# Notebook: a nanobody on a GOLD domain

## The two sequences

The target is a GOLD domain-containing protein from Rhabditina: EIADRLSAKRDPIHSSKYWTPDDLAPAVSNLTRVNIPAGRKMNISFVLKSTSPAHFVINRYGNRTYGMSILYSSSQDPSIDTSEMVDWSPFFEYPSMPTVDRMRERAPGPGVYRVVFHNETAWIRSLDVCYRVVFEDDNG

The binder is a nanobody, and this is the starting design: QVQLQESGGGLVQAGGSLRLSCAASGSIADFVTVGWYRQAPGKQREFVAISNKDNTNYAGSVKGRFTISRDNAKNTVYLQMNSLEPEDTAVYYCNVNLGFPDYWGQGTQVTVSA

Modelled complex:
């Protein structure tokens, strides 16, 4: 569902006013689903080994507003401590959408990319997020 | 309830500039997240720009060319688009997050001719 709502005291607003369906978006069922309990966060690491220019692409979906950041290190060790990584895409609360959202960035190079989904401030509600990360060759 | 209305789209030649506006019908507090997203015909929707009081981020394809900003006194979010390219052709949608609910505009068309 689209932007559910608005304030809790108002009629729900359905999303067809705000978006045209995206014929080329992957189905949410084709993404990896994670549930992040209230008060927690989840780290998911990807290693790019190629030195050829590439783009980091994430398809993502949350059924409500979700926090996300991305850290990077040129280390090839996927267990590298987060404190040793740089904040490549800083934290934002991204909106829920009626379809899968795509973010595409030029990758800084080989290394570890750590996507962090944030639910630390939630008191009760877990957070469902779906995602898929692909590194696309820069063939152009 | 907040309603958003985008304006400022149109037809422009490559290399040109446009400034999109997104006027809100209610107050936009200093702590909201504002953003722009776009969808080209036959393509997936994609992130363009997002900002809160501390940080701003852009999609790699627009970084250095586009600037998100806002004027809280006018309850308006802007997207300044410079050095436009044909691949920037899309409907552009603004988003305002007021903590809990997300609000979306209905979109404004930008067409960049070669």
């Amino acid at each position: 569902e689209i932007a559910d709502r608005l304030s809790a005291k108002r009629d729900p607003i359905h999303s067809s006013k705000y978006w045209t369906p995206d014929d080329l978006a992957p189905a949410v069922s084709n993404l990896t689903r994670v549930n992040i309990p209230a008060g927690r966060k989840m780290n998911i690491s990807f290693v790019l080994k190629s030195t050829s220019p590439a783009h980091f692409v994430i398809n993502r979906y949350g059924n409500r507003t979700y926090g996300m950041s991305i850290l990077y290190s040129s280390s090839q060790d996927p267990s590298i401590d987060t404190s040793e990584m740089v904040d490549w895409s800083p934290f934002f609360e991204y909106p829920s959408m009626p379809t899968v959202d795509r973010m595409r960035e030029r990758a800084p190079g080989p290394g570890v990319y750590r996507v962090v989904f944030h639910n630390e401030t939630a008191w009760i509600r877990s957070l469902d997020v779906c995602y898929r990360v692909v590194f696309e060759d820069d063939n152009g | 309830q907040v309603q958003l209305q985008e304006s400022g789209g149109g037809l422009v030649q490559a290399g040109g500039s446009l400034r999109l506006s997104c006027a809100a019908s209610g107050s936009i507090a200093d702590f909201v997240t504002v953003g722009w997203y776009r969808q080209a015909p036959g393509k997936q929707r994609e992130f363009v720009a997002i900002s809160n009081k501390d940080n701003t981020n852009y999609a790699g394809s627009v970084k250095g060319r586009f600037t998100i900003s806002r004027d809280n006194a006018k309850n308006t979010v802007y997207l300044q688009m410079n050095s436009l390219e044909p691949e920037d052709t899309a409907v552009y949608y603004c988003n305002v997050n007021l903590g809990f609910p997300d609000y979306w505009g209905q979109g404004t068309q930008v067409t960049v001719s070669a």

Both chains are numbered sequentially, so the nanobody numbers don't follow an antibody scheme. Everything below is computed, not measured: the structures are modelled, and each verdict on binding is a prediction taken from how a model rates the interface.

## The site

The target offers a mixed surface. One strand runs from Asp101 to Arg106, a neighbouring stretch holds Phe92, Tyr94 and Pro95, and Trp19 and Thr65 lie in nearby loops. Much of this is aromatic or nonpolar, with charged residues such as Arg102 and Glu105 set among it.

The nanobody meets it largely through its framework. Binder Gln44, Arg45, Glu46 and Phe47 run along target Arg102, joined by backbone hydrogen bonds and a salt bridge from Glu46. Binder Ile50, Asn52, Asn55 and Asn57, in the second loop, cover target Phe92. In the third loop, binder Asn97 and Asp102 hydrogen-bond to target Thr65.

Each step below makes one or two mutations in the best design so far, called the reference. A mutation is carried forward only if its step is predicted to improve binding.

## The outer end of the second loop

Step 1 puts arginine in place of Ala59. This small residue sits at the end of the second loop and only grazes target Arg104 and Glu105. The mutation is predicted to impair binding, so the starting design stays the reference. Arg59 now touches only Glu105, and lightly. Nearby, binder Glu46 loses its salt bridge with target Arg102, and Gln44 its hydrogen bond to Asn59. A likely reason is that a long, positive side chain is poorly placed so close to target Arg104.

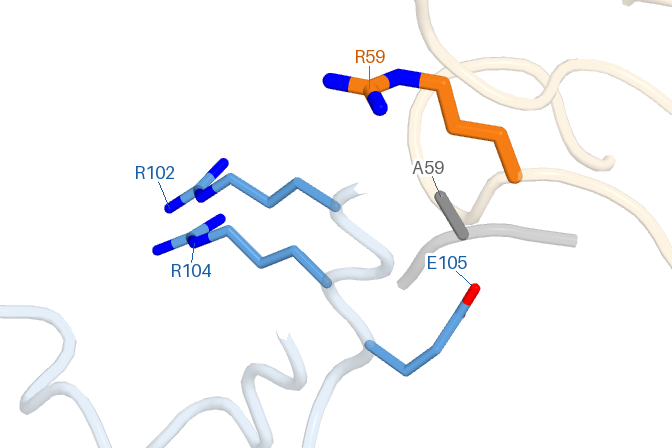
Arginine in place of Ala59, with the old side chain in gray, the new one in orange and target Arg102, Arg104 and Glu105 in blue. Dashes in these pictures mark polar contacts in a single prediction; a bond that most other predictions lack is treated as absent in the text.

## The third loop and Asn57

Step 2 puts isoleucine in place of Asn97, in the third loop, where the asparagine hydrogen-bonds to target Thr65. The mutation is predicted to improve binding, and Ile97 joins the reference. The hydrogen bond is gone, but the new side chain lies against target Thr65, Glu93, Tyr94 and Pro95. Probably a nonpolar side chain suits the tyrosine and proline better than an amide does.

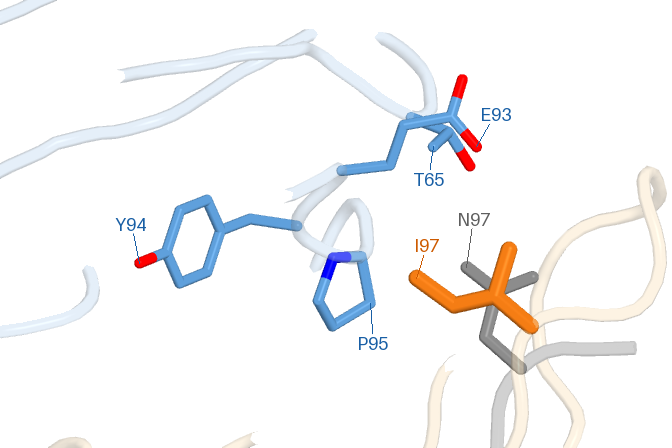
Isoleucine in place of Asn97, near target Thr65, Glu93, Tyr94 and Pro95.

Step 3 makes two mutations: valine in place of Asn57 and tyrosine in place of Asp102. Asn57, in the second loop, hydrogen-bonds to target Ser89 and Glu105 and rests on Phe92. Asp102, in the third loop, lightly touches Ile13, His14 and Ser96. Together the mutations are predicted to be very harmful, and the reference stands. The model finds no dependable placement for the variant, so there are no new contacts to read. Valine's side chain can't replace the hydrogen bonds of Asn57, which may contribute, but the pair doesn't show which mutation does the damage.

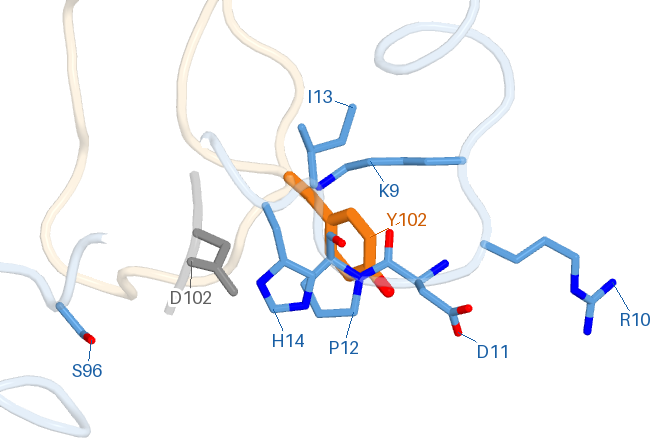
Tyrosine in place of Asp102, laid onto the earlier design's pose, near target Lys9, Arg10, Asp11, Pro12, Ile13, His14 and Ser96.

Step 4 puts lysine in place of Asn57 and threonine in place of Ile97. The asparagine has the contacts just described, and the isoleucine covers Thr65, Glu93, Tyr94 and Pro95. The pair is predicted to be harmless, neither better nor worse, and it isn't carried forward. Lys57 lies on target Phe92 and Met103 and forms a salt bridge with Glu105, while Thr97 keeps only Thr65. The new charge pairing may make up for the nonpolar contact lost at 97, though two mutations at once can't prove such a trade.

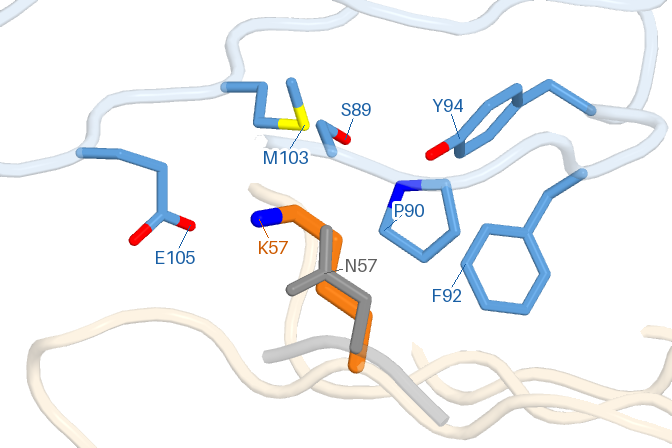
Lysine in place of Asn57, near target Ser89, Pro90, Phe92, Tyr94, Met103 and Glu105.

Step 5 stays in the third loop, with lysine in place of Ile97 and leucine in place of Asp102. Ile97 has its nonpolar patch, and Asp102 its light touch on Ile13, His14 and Ser96. This variant is predicted to bind far worse, and the reference is unchanged. No reliable pose comes out of the model. Lysine brings a charge to a spot where isoleucine rests on tyrosine and proline, a plausible cost, but the share owed to Leu102 is unknown.

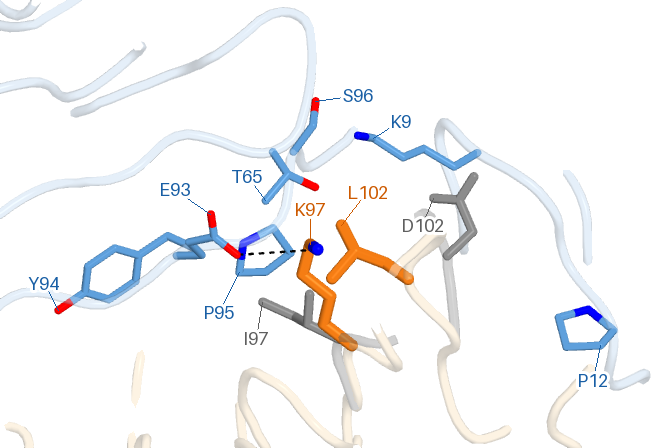
Leucine in place of Asp102 and lysine in place of Ile97, near target Lys9, Pro12, Thr65, Glu93, Tyr94, Pro95 and Ser96.

## The second loop, from 54 to 59

Step 6 puts tryptophan in place of Thr56, a second-loop residue that just brushes target Phe92. The mutation is predicted to be very harmful, and the reference stays. Trp56 still only brushes Phe92, while the whole binder shifts: Tyr37 leaves target Trp19, and Gln44 loses Ala25 and its hydrogen bond to Asn59. The sheer size of tryptophan is a likely cause of the shift.

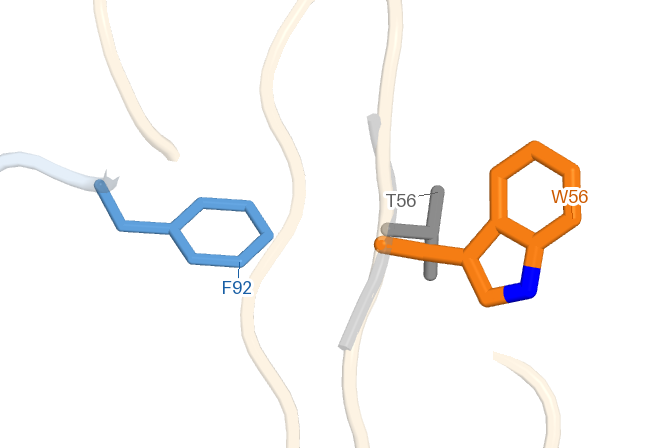
Tryptophan in place of Thr56, near target Phe92.

Step 7 combines glycine in place of Ala59 with methionine in place of Asp102. Ala59 lightly meets target Arg104 and Glu105, and Asp102 lightly meets Ile13, His14 and Ser96. The pair is predicted to impair binding greatly, so neither mutation is kept. Gly59 touches the same two residues as before, and Met102 actually settles on Pro95 and Ser96. The visible loss is elsewhere, where binder Arg45 gives up its salt bridge with target Asp101. That may account for part of the drop, but the contacts don't say which mutation causes it.

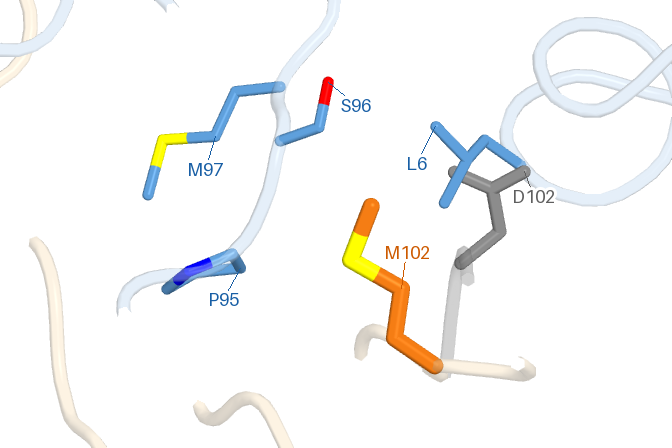
Methionine in place of Asp102, with the old binder laid onto the new pose, near target Leu6, Pro95, Ser96 and Met97.

Step 8 puts valine in place of Asp54 and glutamate in place of Tyr58. Asp54 has no steady contact with the target, and Tyr58 only grazes Glu105. The pair is predicted to be helpful, and both mutations enter the reference beside Ile97. Yet Val54 still has no steady contact, Glu58 grazes Glu105 just as the tyrosine did, and Arg45 even loses its packing against target Asp101. The contacts don't explain the gain, and nothing here divides it between the two mutations.

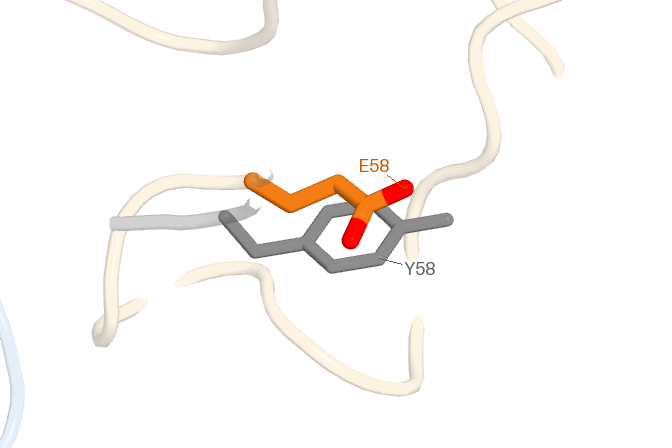
Glutamate in place of Tyr58, with no target residue close enough to be drawn.

## Where the second loop meets Phe92

Step 9 pairs lysine in place of Asn52 with valine in place of Ile97. Asn52 rests on target Phe92 from the second loop, and Ile97 covers Thr65, Glu93, Tyr94 and Pro95 from the third. The variant is predicted to bind far worse than the reference, which is kept. Lys52 remains on Phe92, but Val97 reaches only Thr65 and Pro95, and binder Asn57 loses its hydrogen bond to Glu105. Valine is shorter than isoleucine, which probably explains its smaller reach, though not necessarily the whole fall.

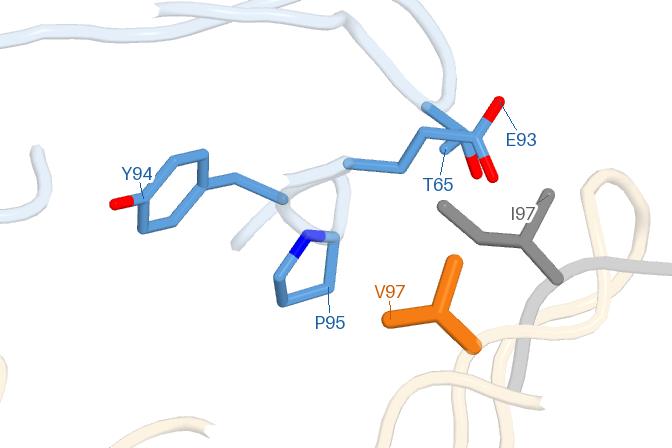
Valine in place of Ile97, near target Thr65, Glu93, Tyr94 and Pro95.

Step 10 puts tryptophan in place of Ile50, at the start of the second loop, where the isoleucine lies against target Phe92 and Tyr94. The mutation is predicted to be very harmful, and Ile50 stays. The model can't place the variant with confidence. Tryptophan is nonpolar enough for these neighbours but much larger, so lack of room is the likelier problem.

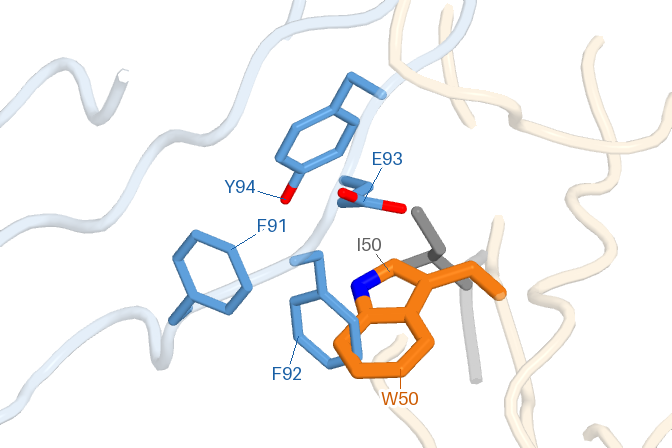
Tryptophan in place of Ile50, laid onto the earlier design's pose, near target Phe91, Phe92, Glu93 and Tyr94.

Step 11 puts leucine in place of Asn52, again facing target Phe92. Binding is predicted to become far worse, and the reference holds. Once more there is no trustworthy pose. Leucine might be expected to suit a phenylalanine, so the listed contacts don't explain the result; the asparagine's polarity may matter in some way they don't show.

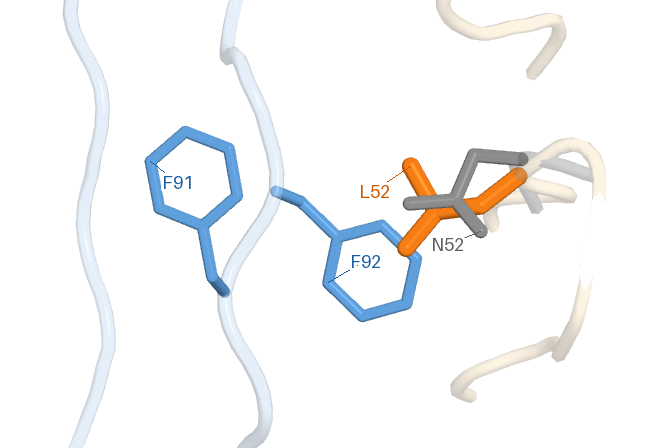
Leucine in place of Asn52, laid onto the earlier design's pose, near target Phe91 and Phe92.

## Asp102 and Asn57

Step 12 puts glutamate in place of Asp102, which in the current reference rests on target Pro95. The charge is the same and the side chain slightly longer. Even so, the mutation is predicted to impair binding greatly, and Asp102 stays. Glu102 keeps Pro95 and adds hydrogen bonds to Thr65 and to both the side chain and backbone of Ser96, while binder Tyr93 loses target Tyr18. More contacts come with a worse prediction, so the contacts alone don't explain it; the added length may be what this position tolerates poorly.

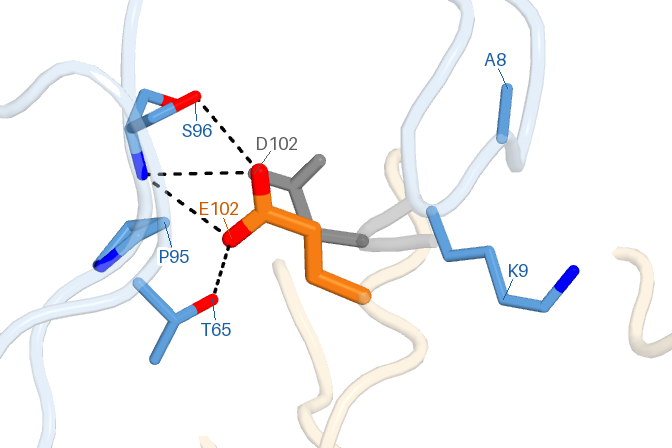
Glutamate in place of Asp102, near target Ala8, Lys9, Thr65, Pro95 and Ser96.

Step 13 tests lysine in place of Asn57 by itself. The asparagine rests on target Phe92 and hydrogen-bonds to Glu105. The mutation is predicted to make no real difference, and the reference keeps its asparagine. Lys57 touches Phe92 and Met103 and forms a salt bridge with Glu105, but Gly60 loses its backbone pairing with Arg104, and binder Gln39 and Tyr93 lose Trp19 and Tyr18. Gains and losses plausibly cancel.

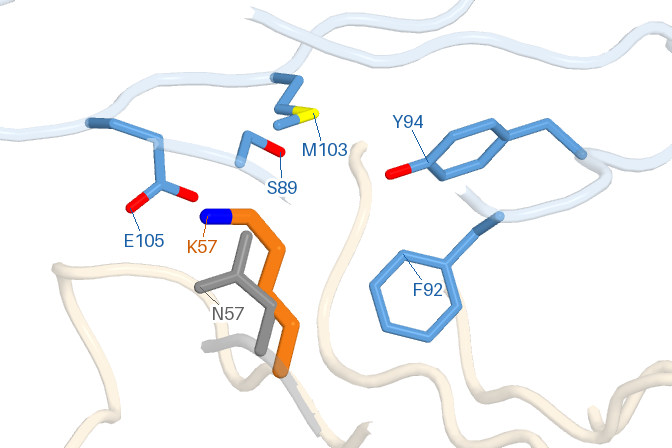
Lysine in place of Asn57, near target Ser89, Phe92, Tyr94, Met103 and Glu105.

Step 14 puts tyrosine, alone this time, in place of Asp102 and its contact with target Pro95. It is predicted to be very harmful, and the reference is untouched. Tyr102 packs against Pro95 and Ser96, but the binder as a whole moves. An aromatic ring is far bulkier than aspartate, and that bulk probably forces the move.

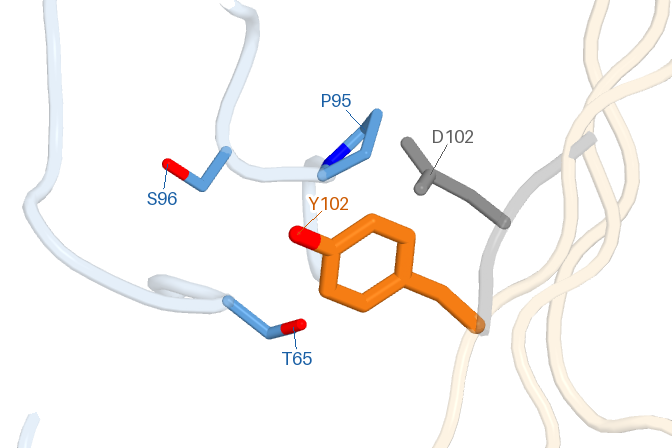
Tyrosine in place of Asp102, near target Thr65, Pro95 and Ser96.

Step 15 repeats that tyrosine and adds leucine in place of Val32, a first-loop residue that grazes target Glu93. The double mutant is predicted to bind far worse than the reference, which remains. The model offers no firm placement. Tyr102 is enough to account for a large loss, as step 14 shows, so the effect of Leu32 stays hidden.

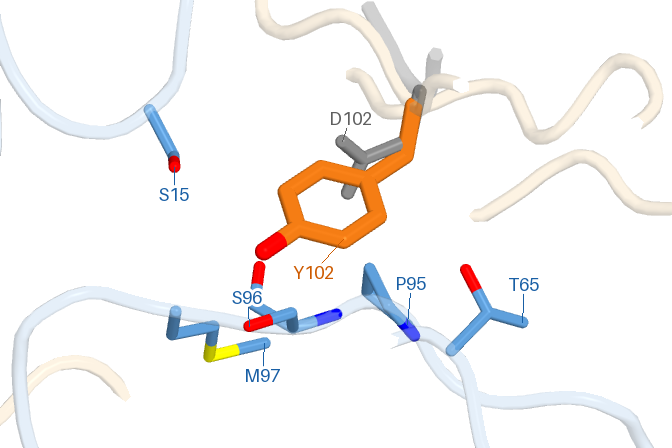
Tyrosine in place of Asp102, laid onto the earlier design's pose, near target Ser15, Thr65, Pro95, Ser96 and Met97.

## The first and second loops

Step 16 puts histidine in place of Asn52, on target Phe92, and asparagine in place of Glu58, which grazes Glu105. The pair is predicted to be very harmful, and neither mutation is kept. With no settled pose, there are no contacts to explain the result or to separate the two changes.

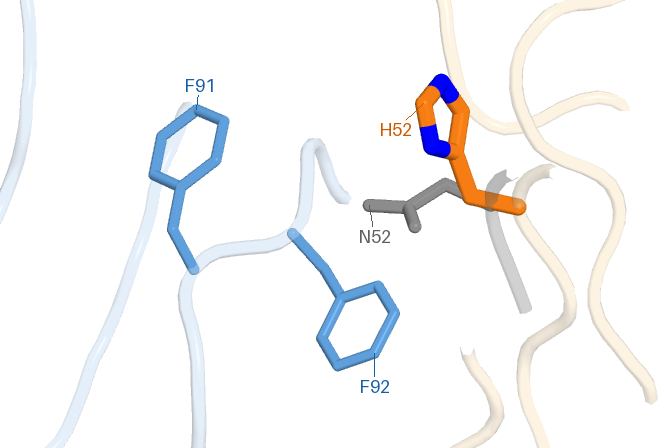
Histidine in place of Asn52, laid onto the earlier design's pose, near target Phe91 and Phe92.

Step 17 puts aspartate in place of Thr33, in the first loop beside target Glu93, and isoleucine in place of Thr56, beside Phe92. Both threonines touch the target only lightly. Binding is predicted to be greatly impaired, and the reference stands. The pose is again unreliable. A negative charge near Glu93 is likely to be repelled, but Ile56 may share the blame.

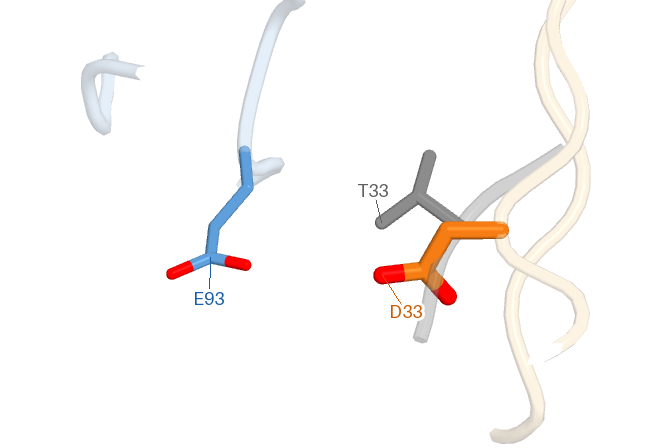
Aspartate in place of Thr33, laid onto the earlier design's pose, near target Glu93.

Step 18 puts aspartate in place of Thr56, with its light contact on Phe92. This mutation too is predicted to bind far worse, and Thr56 is kept. The model can't settle the variant's position. Aspartate is close to threonine in size, so bulk is a poor explanation here; a charge beside a phenylalanine is a more likely one.

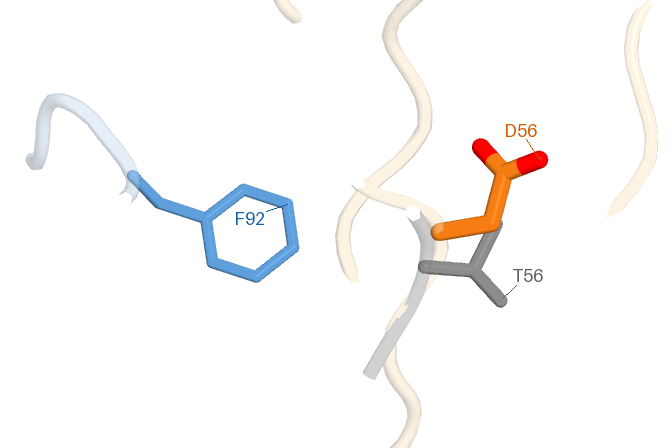
Aspartate in place of Thr56, laid onto the earlier design's pose, near target Phe92.

## The resulting design

The best design carries isoleucine at 97, valine at 54 and glutamate at 58: QVQLQESGGGLVQAGGSLRLSCAASGSIADFVTVGWYRQAPGKQREFVAISNKVNTNEAGSVKGRFTISRDNAKNTVYLQMNSLEPEDTAVYYCNVILGFPDYWGQGTQVTVSA

It is predicted to bind far better than the starting design, and the model is moderately confident in its interface.

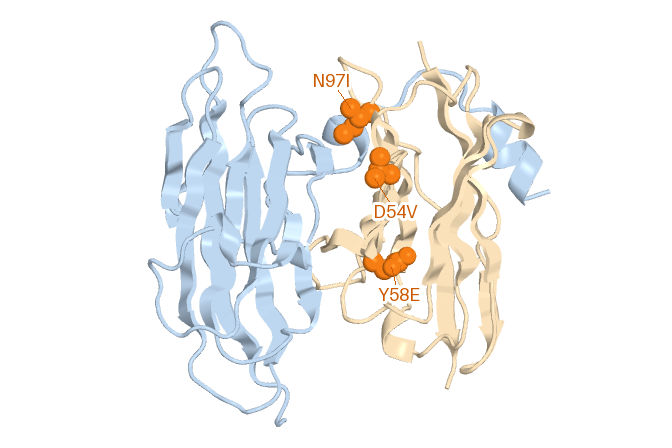
The whole final complex, with the target in pale blue, the binder in pale orange and the side chains that differ from the start as orange spheres.

## What this target wants from a binder

The predictions favor keeping the framework edge that runs along target Arg102. Binder Gln44, Arg45, Glu46 and Phe47 supply polar, charged and aromatic contacts there, while Tyr37 and Trp104 cover Pro95 and Met97. None of these is mutated here, so their importance is read from the modelled contacts alone.

Against target Phe92 and Tyr94, the predictions favor a medium-sized nonpolar residue at binder 50, where isoleucine stays and tryptophan fails. Position 52 favors asparagine: leucine alone is very harmful, and lysine and histidine each appear in a failed pair. Position 56 favors threonine over tryptophan or aspartate, with isoleucine tested only in a failed pair. Position 57 is more forgiving, since asparagine and lysine, both able to pair with target Glu105, come out level. Valine there is seen only in a failed pair.

Beside target Thr65, Tyr94 and Pro95, position 97 favors isoleucine over asparagine. Threonine is tolerated alongside Lys57, while valine and lysine appear only in pairs that fail. Position 102 favors the short, acidic aspartate: glutamate and tyrosine each fail alone, and leucine and methionine fail in company.

At the margin, arginine at 59 is best avoided. Valine at 54 and glutamate at 58 are favored as a pair, for reasons the contacts leave open. The broadest caution comes from position 102, where glutamate gains hydrogen bonds and is still predicted to bind far worse: an added contact helps only if the rest of the interface can keep its place.